The target was a peptidyl-tRNA hydrolase from a metazoan, in a sequence that may be a single domain of the protein.

Target sequence: MNNSSALVQYVIIRKDLINVLKWTAGAIIAQACHATAAVVHTFKDDPITVEYLKDLDSMHKIVLEIPDEESIKTLVNQLSENGIKHKLWIEKPENIPTCLVLKPYPKEEVQSYFKKLKLFKV

Starting sequence of the binder, a 92-residue minibinder: SNYDNMTPEEEEELRADLVEAIKDSIKDVADDYKGSKEEKEGMKVVNEMKALAKRAKGLTAKQIFDKLKSILEKLPNKAIRDEYLDYLLIFD

Predicted complex (target, then binder):
Amino acid sequence: MNNSSALVQYVIIRKDLINVLKWTAGAIIAQACHATAAVVHTFKDDPITVEYLKDLDSMHKIVLEIPDEESIKTLVNQLSENGIKHKLWIEKPENIPTCLVLKPYPKEEVQSYFKKLKLFKV
Amino acid sequence: SNYDNMTPEEEEELRADLVEAIKDSIKDVADDYKGSKEEKEGMKVVNEMKALAKRAKGLTAKQIFDKLKSILEKLPNKAIRDEYLDYLLIFD
Repeated sequence: MNNSSALVQYVIIRKDLINVLKWTAGAIIAQACHATAAVVHTFKDDPITVEYLKDLDSMHKIVLEIPDEESIKTLVNQLSENGIKHKLWIEKPENIPTCLVLKPYPKEEVQSYFKKLKLFKV
Repeated sequence: SNYDNMTPEEEEELRADLVEAIKDSIKDVADDYKGSKEEKEGMKVVNEMKALAKRAKGLTAKQIFDKLKSILEKLPNKAIRDEYLDYLLIFD
């Protein structure tokens, strides 16, 4: 039993990378890996990140899809306006935003931003 | 949990979001198991989700959440099951 709120990372992936741009599964997975590594490193000294990483065998993530570039940018603006720490991965050289990952948070603190999004499916 | 201090309006909003999540997830779960060796077991869970969606009118948000959690815990393949249980956390 853990009486702390469940700590999670939200991972948001553009669905049009698959269904319009026809990116391979490996390319998509790499985007999520890049964004996750970047956000964990950027916020490595945040106490919630430290707590999240204490159990390296139990790092829960919720992976959701979002339709397109405009939608993910709108979500990023909303998160930024509310001080919610995140990383938006920009794939170079085309400067395409691909994947958004939050630093670790108690799920209740941030879940309202994501309640209309669906699980990422290929 | 989020269920303890809700106004009636917050309760109904969460209830509606849970009902929508069930309906959206039914196809996804069916697709996840289609053609796999766990297909029959996965479809039993799909059928339970469909039954819950039909009964949801008479249930509170907490009742729907608890029942959906119990149903999703029956999914075979831990990786798939964990994906849906983690998704359910959005509504906890």

All of the structures and binding effects described here were calculated; none was measured.

The first mutant carried Glu83→Ser/Phe91→Trp, two swaps in the binder's fourth helix. In the parent sequence, Glu83 lay against the target's Leu119 and formed a salt bridge with its Lys121, while Phe91 made only marginal contact with the target's Lys115. Predicted affinity fell, and the parent sequence was kept. The model could not place this mutant reliably on the target, so no new contacts could be read. Loss of the negative charge facing Lys121 may have contributed, but the two swaps were not separated here.

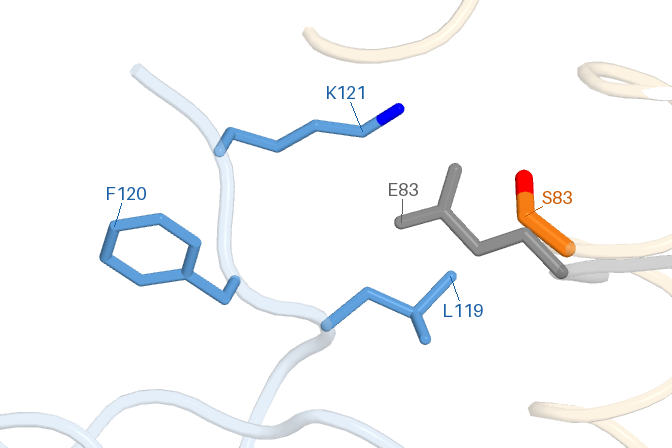
Close-up of Glu83→Ser, with the old side chain in gray, the new one in orange and the target's Leu119, Phe120 and Lys121 in blue. Only one of the repeated predictions is pictured each time, with dashes for its possible hydrogen bonds; the text goes by what most predictions agree on, which may be fewer bonds.

The next mutant combined Asp32→Gly in the first helix with Glu83→Arg in the fourth. Both original side chains formed salt bridges with the target's Lys121, and Glu83 also touched Leu119. The double mutant ranked worse than the parent sequence, which stayed in place. Again the modelled complex was too uncertain to show what the new residues did. The pair removed two negative charges near a lysine and added a positive one, a plausible source of repulsion, though the share of each swap was unknown.

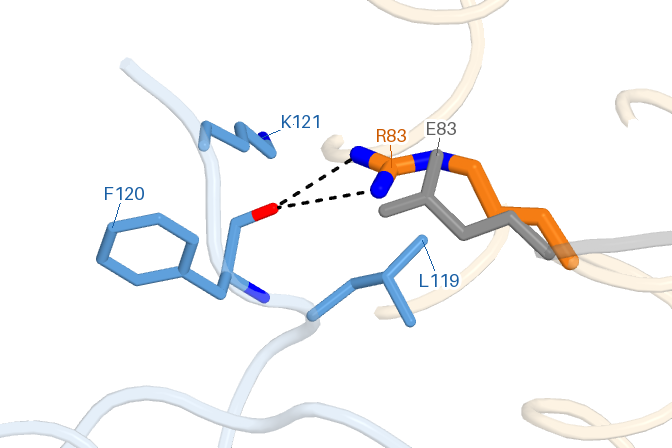
Close-up of Glu83→Arg beside the target's Leu119, Phe120 and Lys121.

Glu13→Asp shortened an acidic side chain in the first helix. Glu13 had made only slight contact with the target's Lys115. Computed binding was essentially unchanged, and the swap was not carried forward. Asp13 held no lasting contact with the target, and the binder's Asp92 no longer rested against the target's Lys107. With so little contact at position 13 to begin with, a small effect was unsurprising.

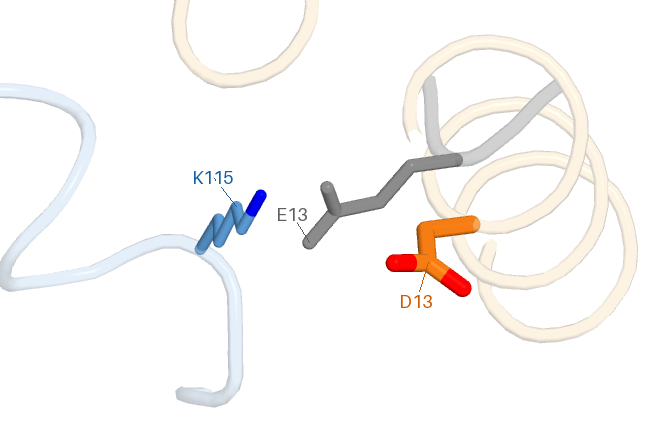
Close-up of Glu13→Asp near the target's Lys115.

Glu20→Ser, also in the first helix, replaced a charged residue that had no lasting contact with the target. The mutant ranked level with the parent sequence, which was retained. Ser20 made no lasting contact either. Asp92 lost its backbone hydrogen bond to the target's Lys107, a change the swap itself did not explain.

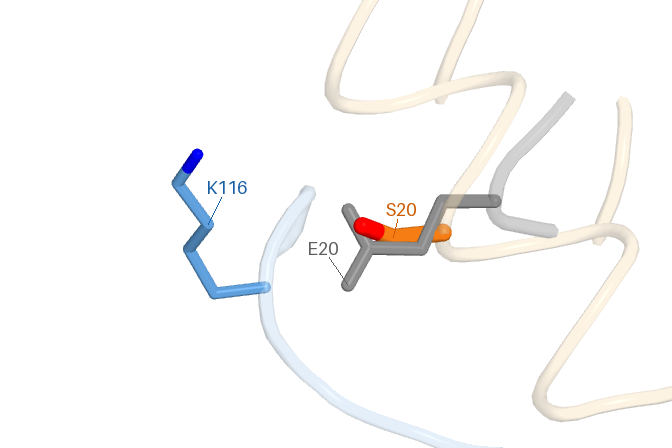
Close-up of Glu20→Ser, with the target's Lys116 drawn.

Glu83→Ala tested position 83 alone, removing the carboxylate that had paired with the target's Lys121 and most of the side chain that had touched Leu119. Computed binding went down, so Glu83 remained. No dependable placement was obtained for the mutant. Alanine can neither carry charge nor reach as far as glutamate, which probably left Lys121 without its partner.

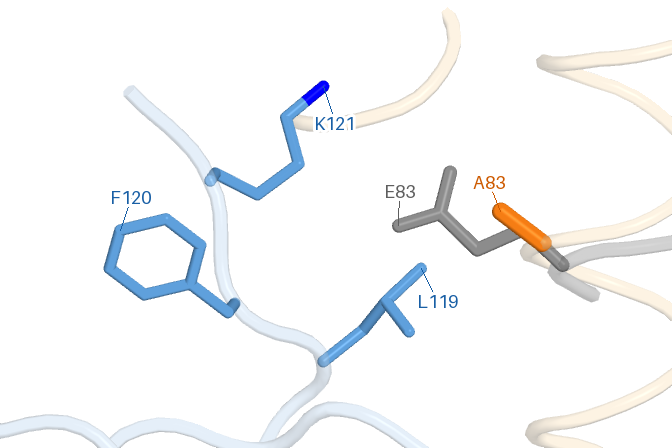
Close-up of Glu83→Ala beside the target's Leu119, Phe120 and Lys121.

Asn2→Leu/Ile90→His changed the binder near both ends. Asn2, in the N-terminal loop, had only grazed the target's Gln111. Ile90, near the end of the fourth helix, had lain against Tyr10, Ile62, Leu64 and Lys115 of the target, with a backbone hydrogen bond to Gln111. Predicted affinity held steady, and neither swap was adopted. Leu2 now rested on Gln111, while His90 hydrogen-bonded to Tyr10 and to the backbone of Phe114 and touched Tyr10, Ile62 and Phe114. Against these gains, Asp92 lost its salt bridge with Lys107 and its backbone hydrogen bond to Gln111, so gains and losses may have roughly cancelled.

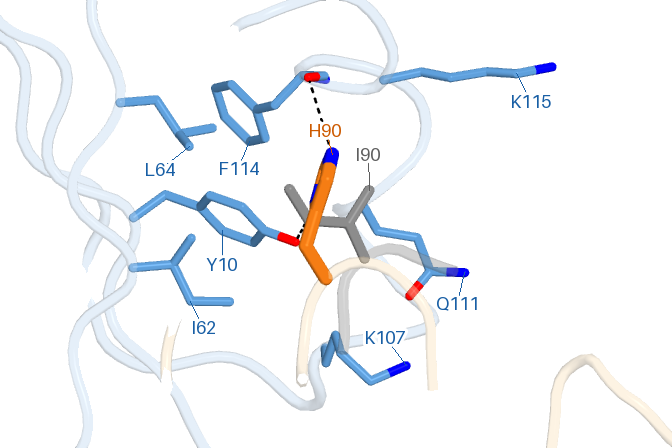
Close-up of Ile90→His among the target's Tyr10, Ile62, Leu64, Lys107, Gln111, Phe114 and Lys115.

Asp17→Pro/Ile90→Ala followed. Asp17, in the first helix, had formed salt bridges with the target's Lys115 and Lys116; Ile90 had the contacts just described. This mutant ranked lower than the parent sequence and was set aside. Its position on the target could not be modelled with confidence. Proline cannot supply aspartate's charge and tends to disrupt helices, and alanine offers much less surface than isoleucine; either change could have mattered.

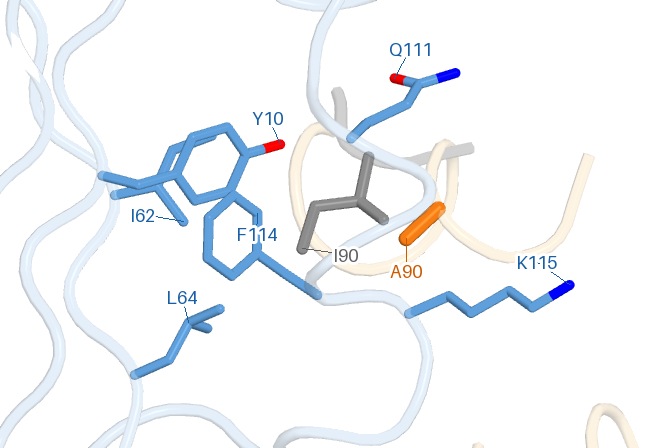
Close-up of Ile90→Ala near the target's Tyr10, Ile62, Leu64, Gln111, Phe114 and Lys115.

Glu83→Ser was then made without a change at Phe91. The residue replaced was again the one touching the target's Leu119 and bridging to Lys121. Predicted affinity was lower, and glutamate was kept. The complex was once more poorly defined. Serine is polar but short and uncharged, so polarity alone probably could not replace the acid. The result also showed that the tryptophan was not needed to explain the first mutant's fall.

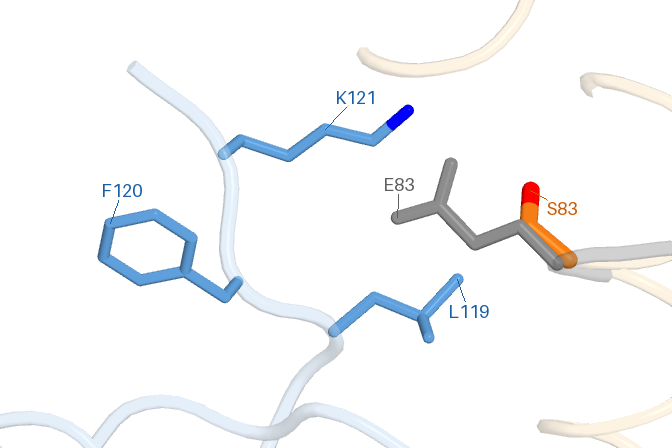
Close-up of Glu83→Ser alone, beside the target's Leu119, Phe120 and Lys121.

Ile90→Thr put a smaller, polar side chain where isoleucine had touched the target's Tyr10, Ile62, Leu64 and Lys115. Predicted affinity rose by a wide margin, and Thr90 became part of the parent sequence. Thr90 hydrogen-bonded to Tyr10, kept the backbone hydrogen bond to Gln111 and lay against Phe114 and Lys115. Elsewhere, Asn2 gained a hydrogen bond to Gln111 and Leu89 reached Ala6 and His60, although Asp92 lost its salt bridge with Lys107. Threonine's combination of modest size and a hydroxyl probably suited this mixed surface; the bond to Tyr10 could not be the whole reason, since His90 had made one too.

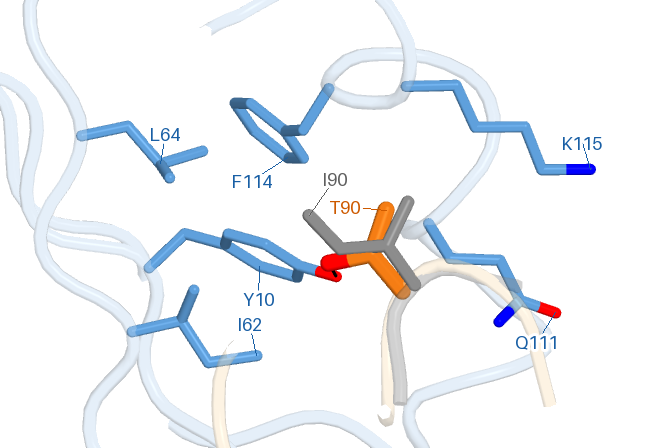
Close-up of Ile90→Thr near the target's Tyr10, Ile62, Leu64, Gln111, Phe114 and Lys115.

Leu89→Lys altered the neighboring helix position. Leu89 had touched the target's Ala6, His60 and Lys107 and made a backbone hydrogen bond to Gln111. The mutant ranked far worse, and leucine stayed. No trustworthy contacts could be assigned to Lys89. Placing a positive charge close to the target's Lys107 was probably unfavorable.

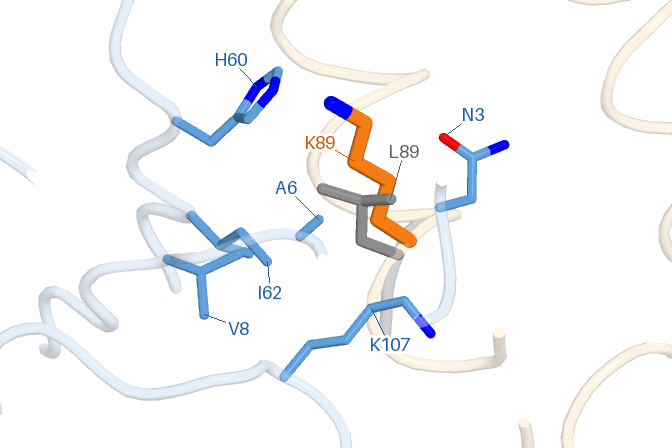
Close-up of Leu89→Lys, with the mutant laid onto the earlier design's pose and the target's Asn3, Ala6, Val8, His60, Ile62 and Lys107 drawn.

Asp32→Met/Thr90→Phe replaced an acid that bridged to the target's Lys121 and the threonine that hydrogen-bonded to Tyr10. Computed binding dropped sharply, leaving the parent sequence unchanged. The model gave no reliable arrangement for the pair. Methionine could not keep the salt bridge, nor phenylalanine the side-chain hydrogen bond, but the two losses could not be weighed separately.

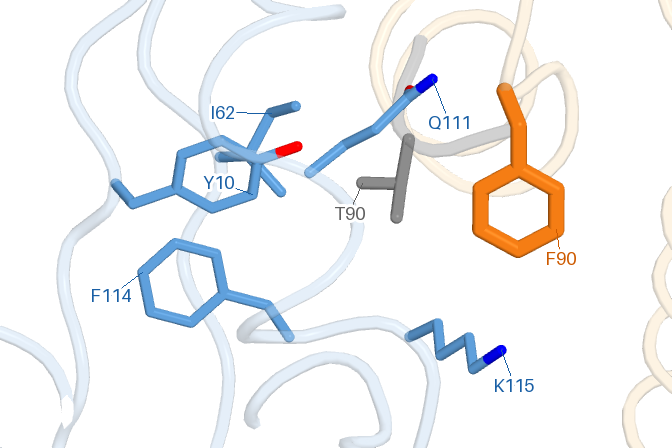
Close-up of Thr90→Phe near the target's Tyr10, Ile62, Gln111, Phe114 and Lys115.

Asn2→Arg changed the N-terminal loop, where Asn2 now hydrogen-bonded to the target's Gln111. Predicted affinity was much lower, and the swap was rejected. Arg2 had no dependable placement. Arginine is larger and positively charged, and this end of the target is rich in lysine, so repulsion was a possible cause.

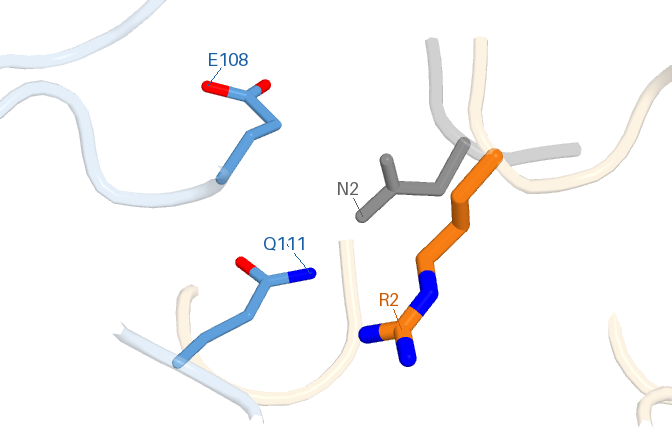
Close-up of Asn2→Arg near the target's Glu108 and Gln111.

Asp92→Thr changed the binder's last residue, in the C-terminal loop. Asp92 had lain against the target's Lys107 and made backbone hydrogen bonds to Lys107 and Gln111. The result was a steep fall in the ranking, and aspartate was retained. The mutant could not be positioned securely. Threonine removed a negative charge beside a lysine, which probably weakened the attraction there.

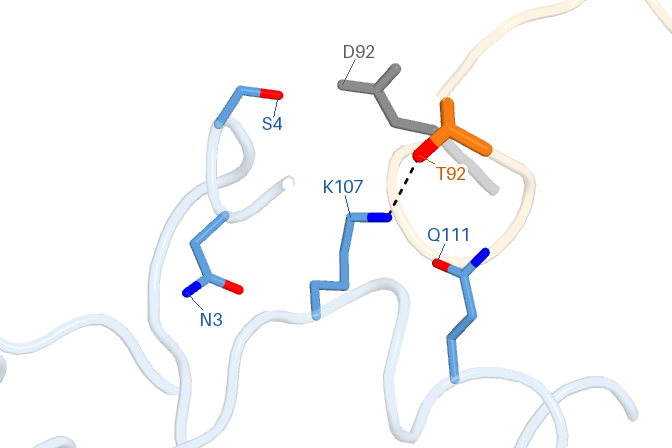
Close-up of Asp92→Thr near the target's Asn3, Ser4, Lys107 and Gln111.

Leu14→Glu/Asp86→Leu exchanged side-chain character at two sites. Leu14, in the first helix, had only brushed the target's Lys115; Asp86, in the fourth, had touched His60 and hydrogen-bonded to it. The mutant ranked better, and both swaps entered the parent sequence. Glu14 formed a salt bridge with Lys115, and Leu86 lay against His60 without the hydrogen bond. Some contacts disappeared: Asn2 lost its hydrogen bond to Gln111, and Leu89 no longer reached Ala6 or His60. The new charge pairing was a likely benefit, but the swaps were never tested apart.

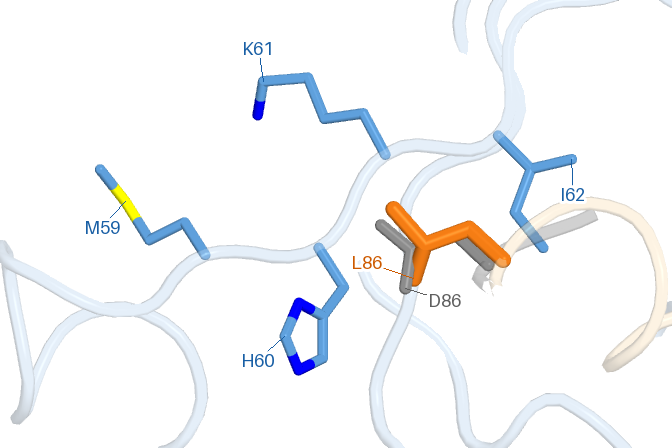
Close-up of Asp86→Leu near the target's Met59, His60, Lys61 and Ile62.

Leu89→Ile/Thr90→Val changed two adjacent residues. Leu89 had rested on the target's Lys107, and Thr90 had hydrogen-bonded to Tyr10 while touching Gln111, Phe114 and Lys115. Computed binding went down severely, and neither swap was kept. The binder shifted on the target: Ile89 lost lasting contact, Val90 moved against Lys107, and the salt bridges from Glu14 to Lys115 and from Asp17 to Lys116 were gone. Valine is close to threonine in size but has no hydroxyl, which fitted the loss at Tyr10, though Ile89 may also have contributed.

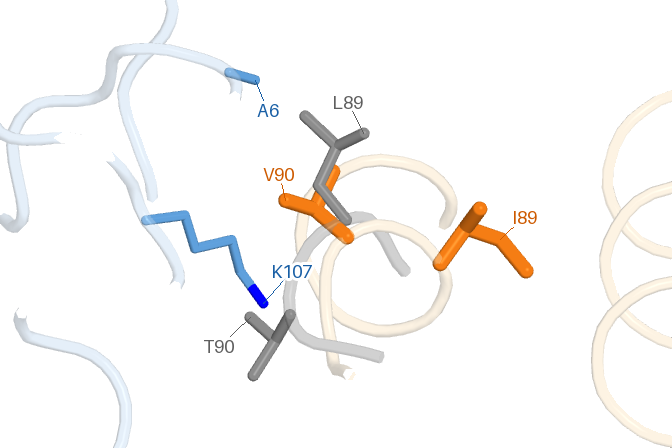
Close-up of Thr90→Val and Leu89→Ile near the target's Ala6 and Lys107, with the old binder laid onto the new pose.

Leu89→Tyr/Asp92→Glu kept a large side chain at one site and an acid at the other. Both original residues had touched the target's Lys107, and Asp92 had backbone hydrogen bonds to Lys107 and Gln111. Even so, the mutant ranked far lower than the parent sequence, which remained. Tyr89 contacted Lys107 and hydrogen-bonded to it through its backbone; Glu92 kept only the backbone bond to Gln111. Thr90 lost its own backbone bond to Gln111 and its contact with Phe114. The larger side chains may have fitted less well, but the contacts did not fully account for so large a drop.

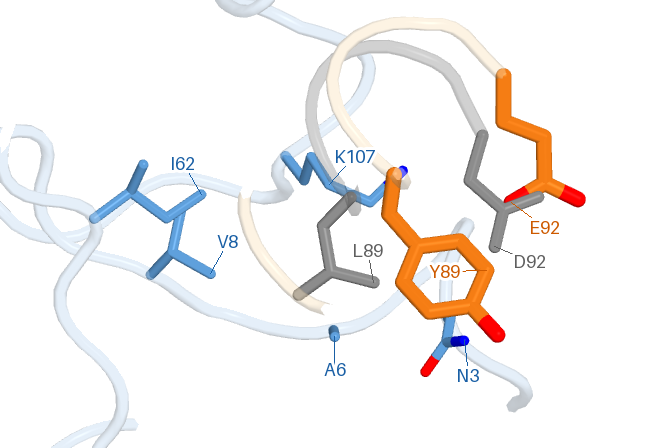
Close-up of Leu89→Tyr and Asp92→Glu near the target's Asn3, Ala6, Val8, Ile62 and Lys107.

Leu86→Gly/Asp92→His removed the side chain resting on the target's His60 and the acid beside Lys107. Predicted affinity fell heavily, and the parent sequence stood. The pose moved: Gly86 made a backbone hydrogen bond to Lys107, His92 found no lasting contact, and Thr90 lost its hydrogen bonds to Tyr10 and Gln111. Asp17 gained a salt bridge with Lys115, which evidently did not compensate. Loss of the leucine side chain and of the terminal acid were both plausible causes.

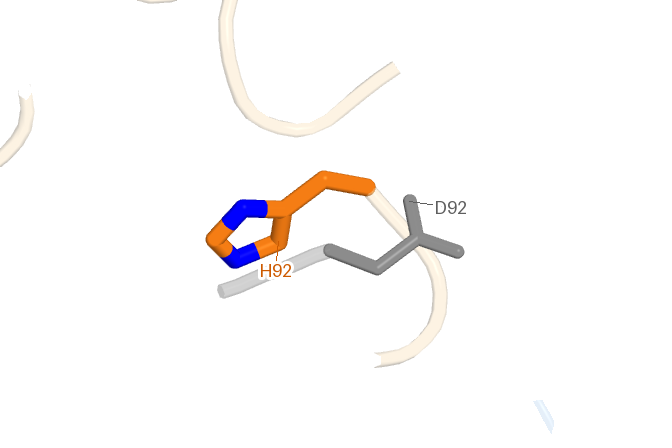
Close-up of Asp92→His, with the old binder laid onto the new pose and no target residue close enough to be drawn.

Glu9→Ala lay near the start of the first helix, where Glu9 had no lasting contact with the target. Its ranking matched that of the parent sequence, and the swap was not taken up. Ala9 made no lasting contact either, consistent with a position outside the interface.

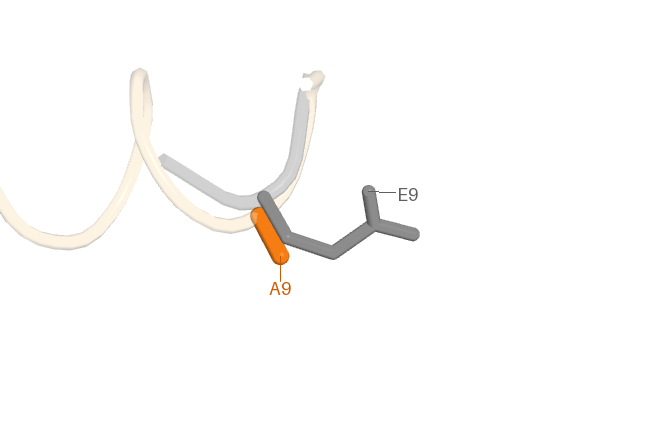
Close-up of Glu9→Ala, with no target residue close enough to be drawn.

Asp24→Lys/Glu83→Ala changed both contacting helices. Asp24 had lain against the target's Lys118, and Glu83 had touched Leu119 and bridged to Lys121. The mutant ranked far worse and was not adopted. Lys24 hydrogen-bonded to the backbone of Lys116, and Asp28 gained a salt bridge with Lys118, but Ala83 scarcely met Leu119 and Tyr84 lost its hydrogen bond to Lys121. Swapping an acid for a base near several lysines, while removing another acid, probably weakened the charge match.

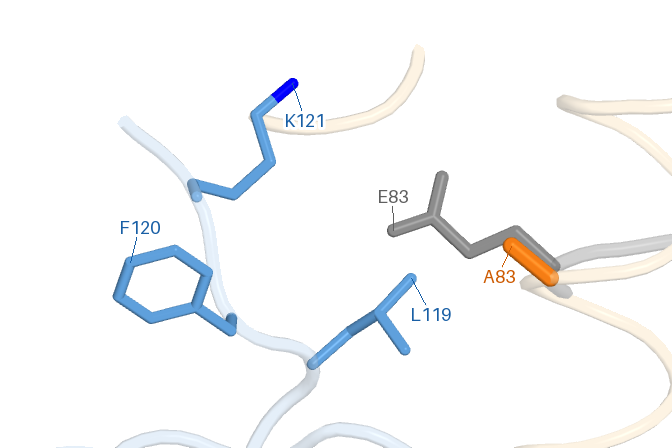
Close-up of Glu83→Ala beside the target's Leu119, Phe120 and Lys121.

The best design was therefore the parent sequence carrying Leu14→Glu, Asp86→Leu and Ile90→Thr, predicted to bind far better than the starting sequence.

Final sequence of the binder: SNYDNMTPEEEEEERADLVEAIKDSIKDVADDYKGSKEEKEGMKVVNEMKALAKRAKGLTAKQIFDKLKSILEKLPNKAIRDEYLLYLLTFD

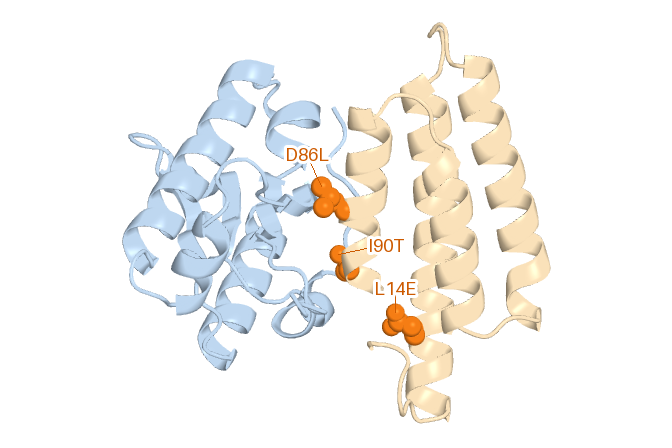
The whole final complex, with the target in pale blue, the binder in pale orange and the side chains that differ from the start as orange spheres.

The predictions favored a binder that met this target's lysine-rich tail with acids. Glu83 had the clearest support: serine and alanine each lowered predicted affinity on their own, and every combination that removed it also ranked worse. In the final model, Glu14, Asp17, Asp24, Asp28 and Asp32 also faced lysines in the tail. Changes at 17, 24 and 32 were tried only alongside others, and 28 was never varied, so their individual worth was less certain.

Position 90 favored threonine, small and able to hydrogen-bond to Tyr10. Isoleucine was much weaker in the direct comparison, and histidine, tested with Leu2, only matched isoleucine. Alanine, phenylalanine and valine appeared in poorer mutants, each with a second swap. Position 89 favored leucine near Lys107; lysine was strongly disfavored, while isoleucine and tyrosine were tested only in pairs. Aspartate was favored at 92, where threonine alone caused a large predicted loss. Leucine at 86, against His60, belonged to the best design, but its separate contribution was unresolved.

At position 2, arginine was to be avoided, whereas asparagine was acceptable. Tyr84 and Tyr87 touched Leu119 in the final model but were never varied. Positions 9, 13 and 20 tolerated the single swaps tried, which made them poor places to seek large gains. Overall, the predictions advised keeping acids toward the lysines, a small hydroxyl-bearing residue near Tyr10 and leucine beside Lys107, and avoiding added positive charge at the contact surface.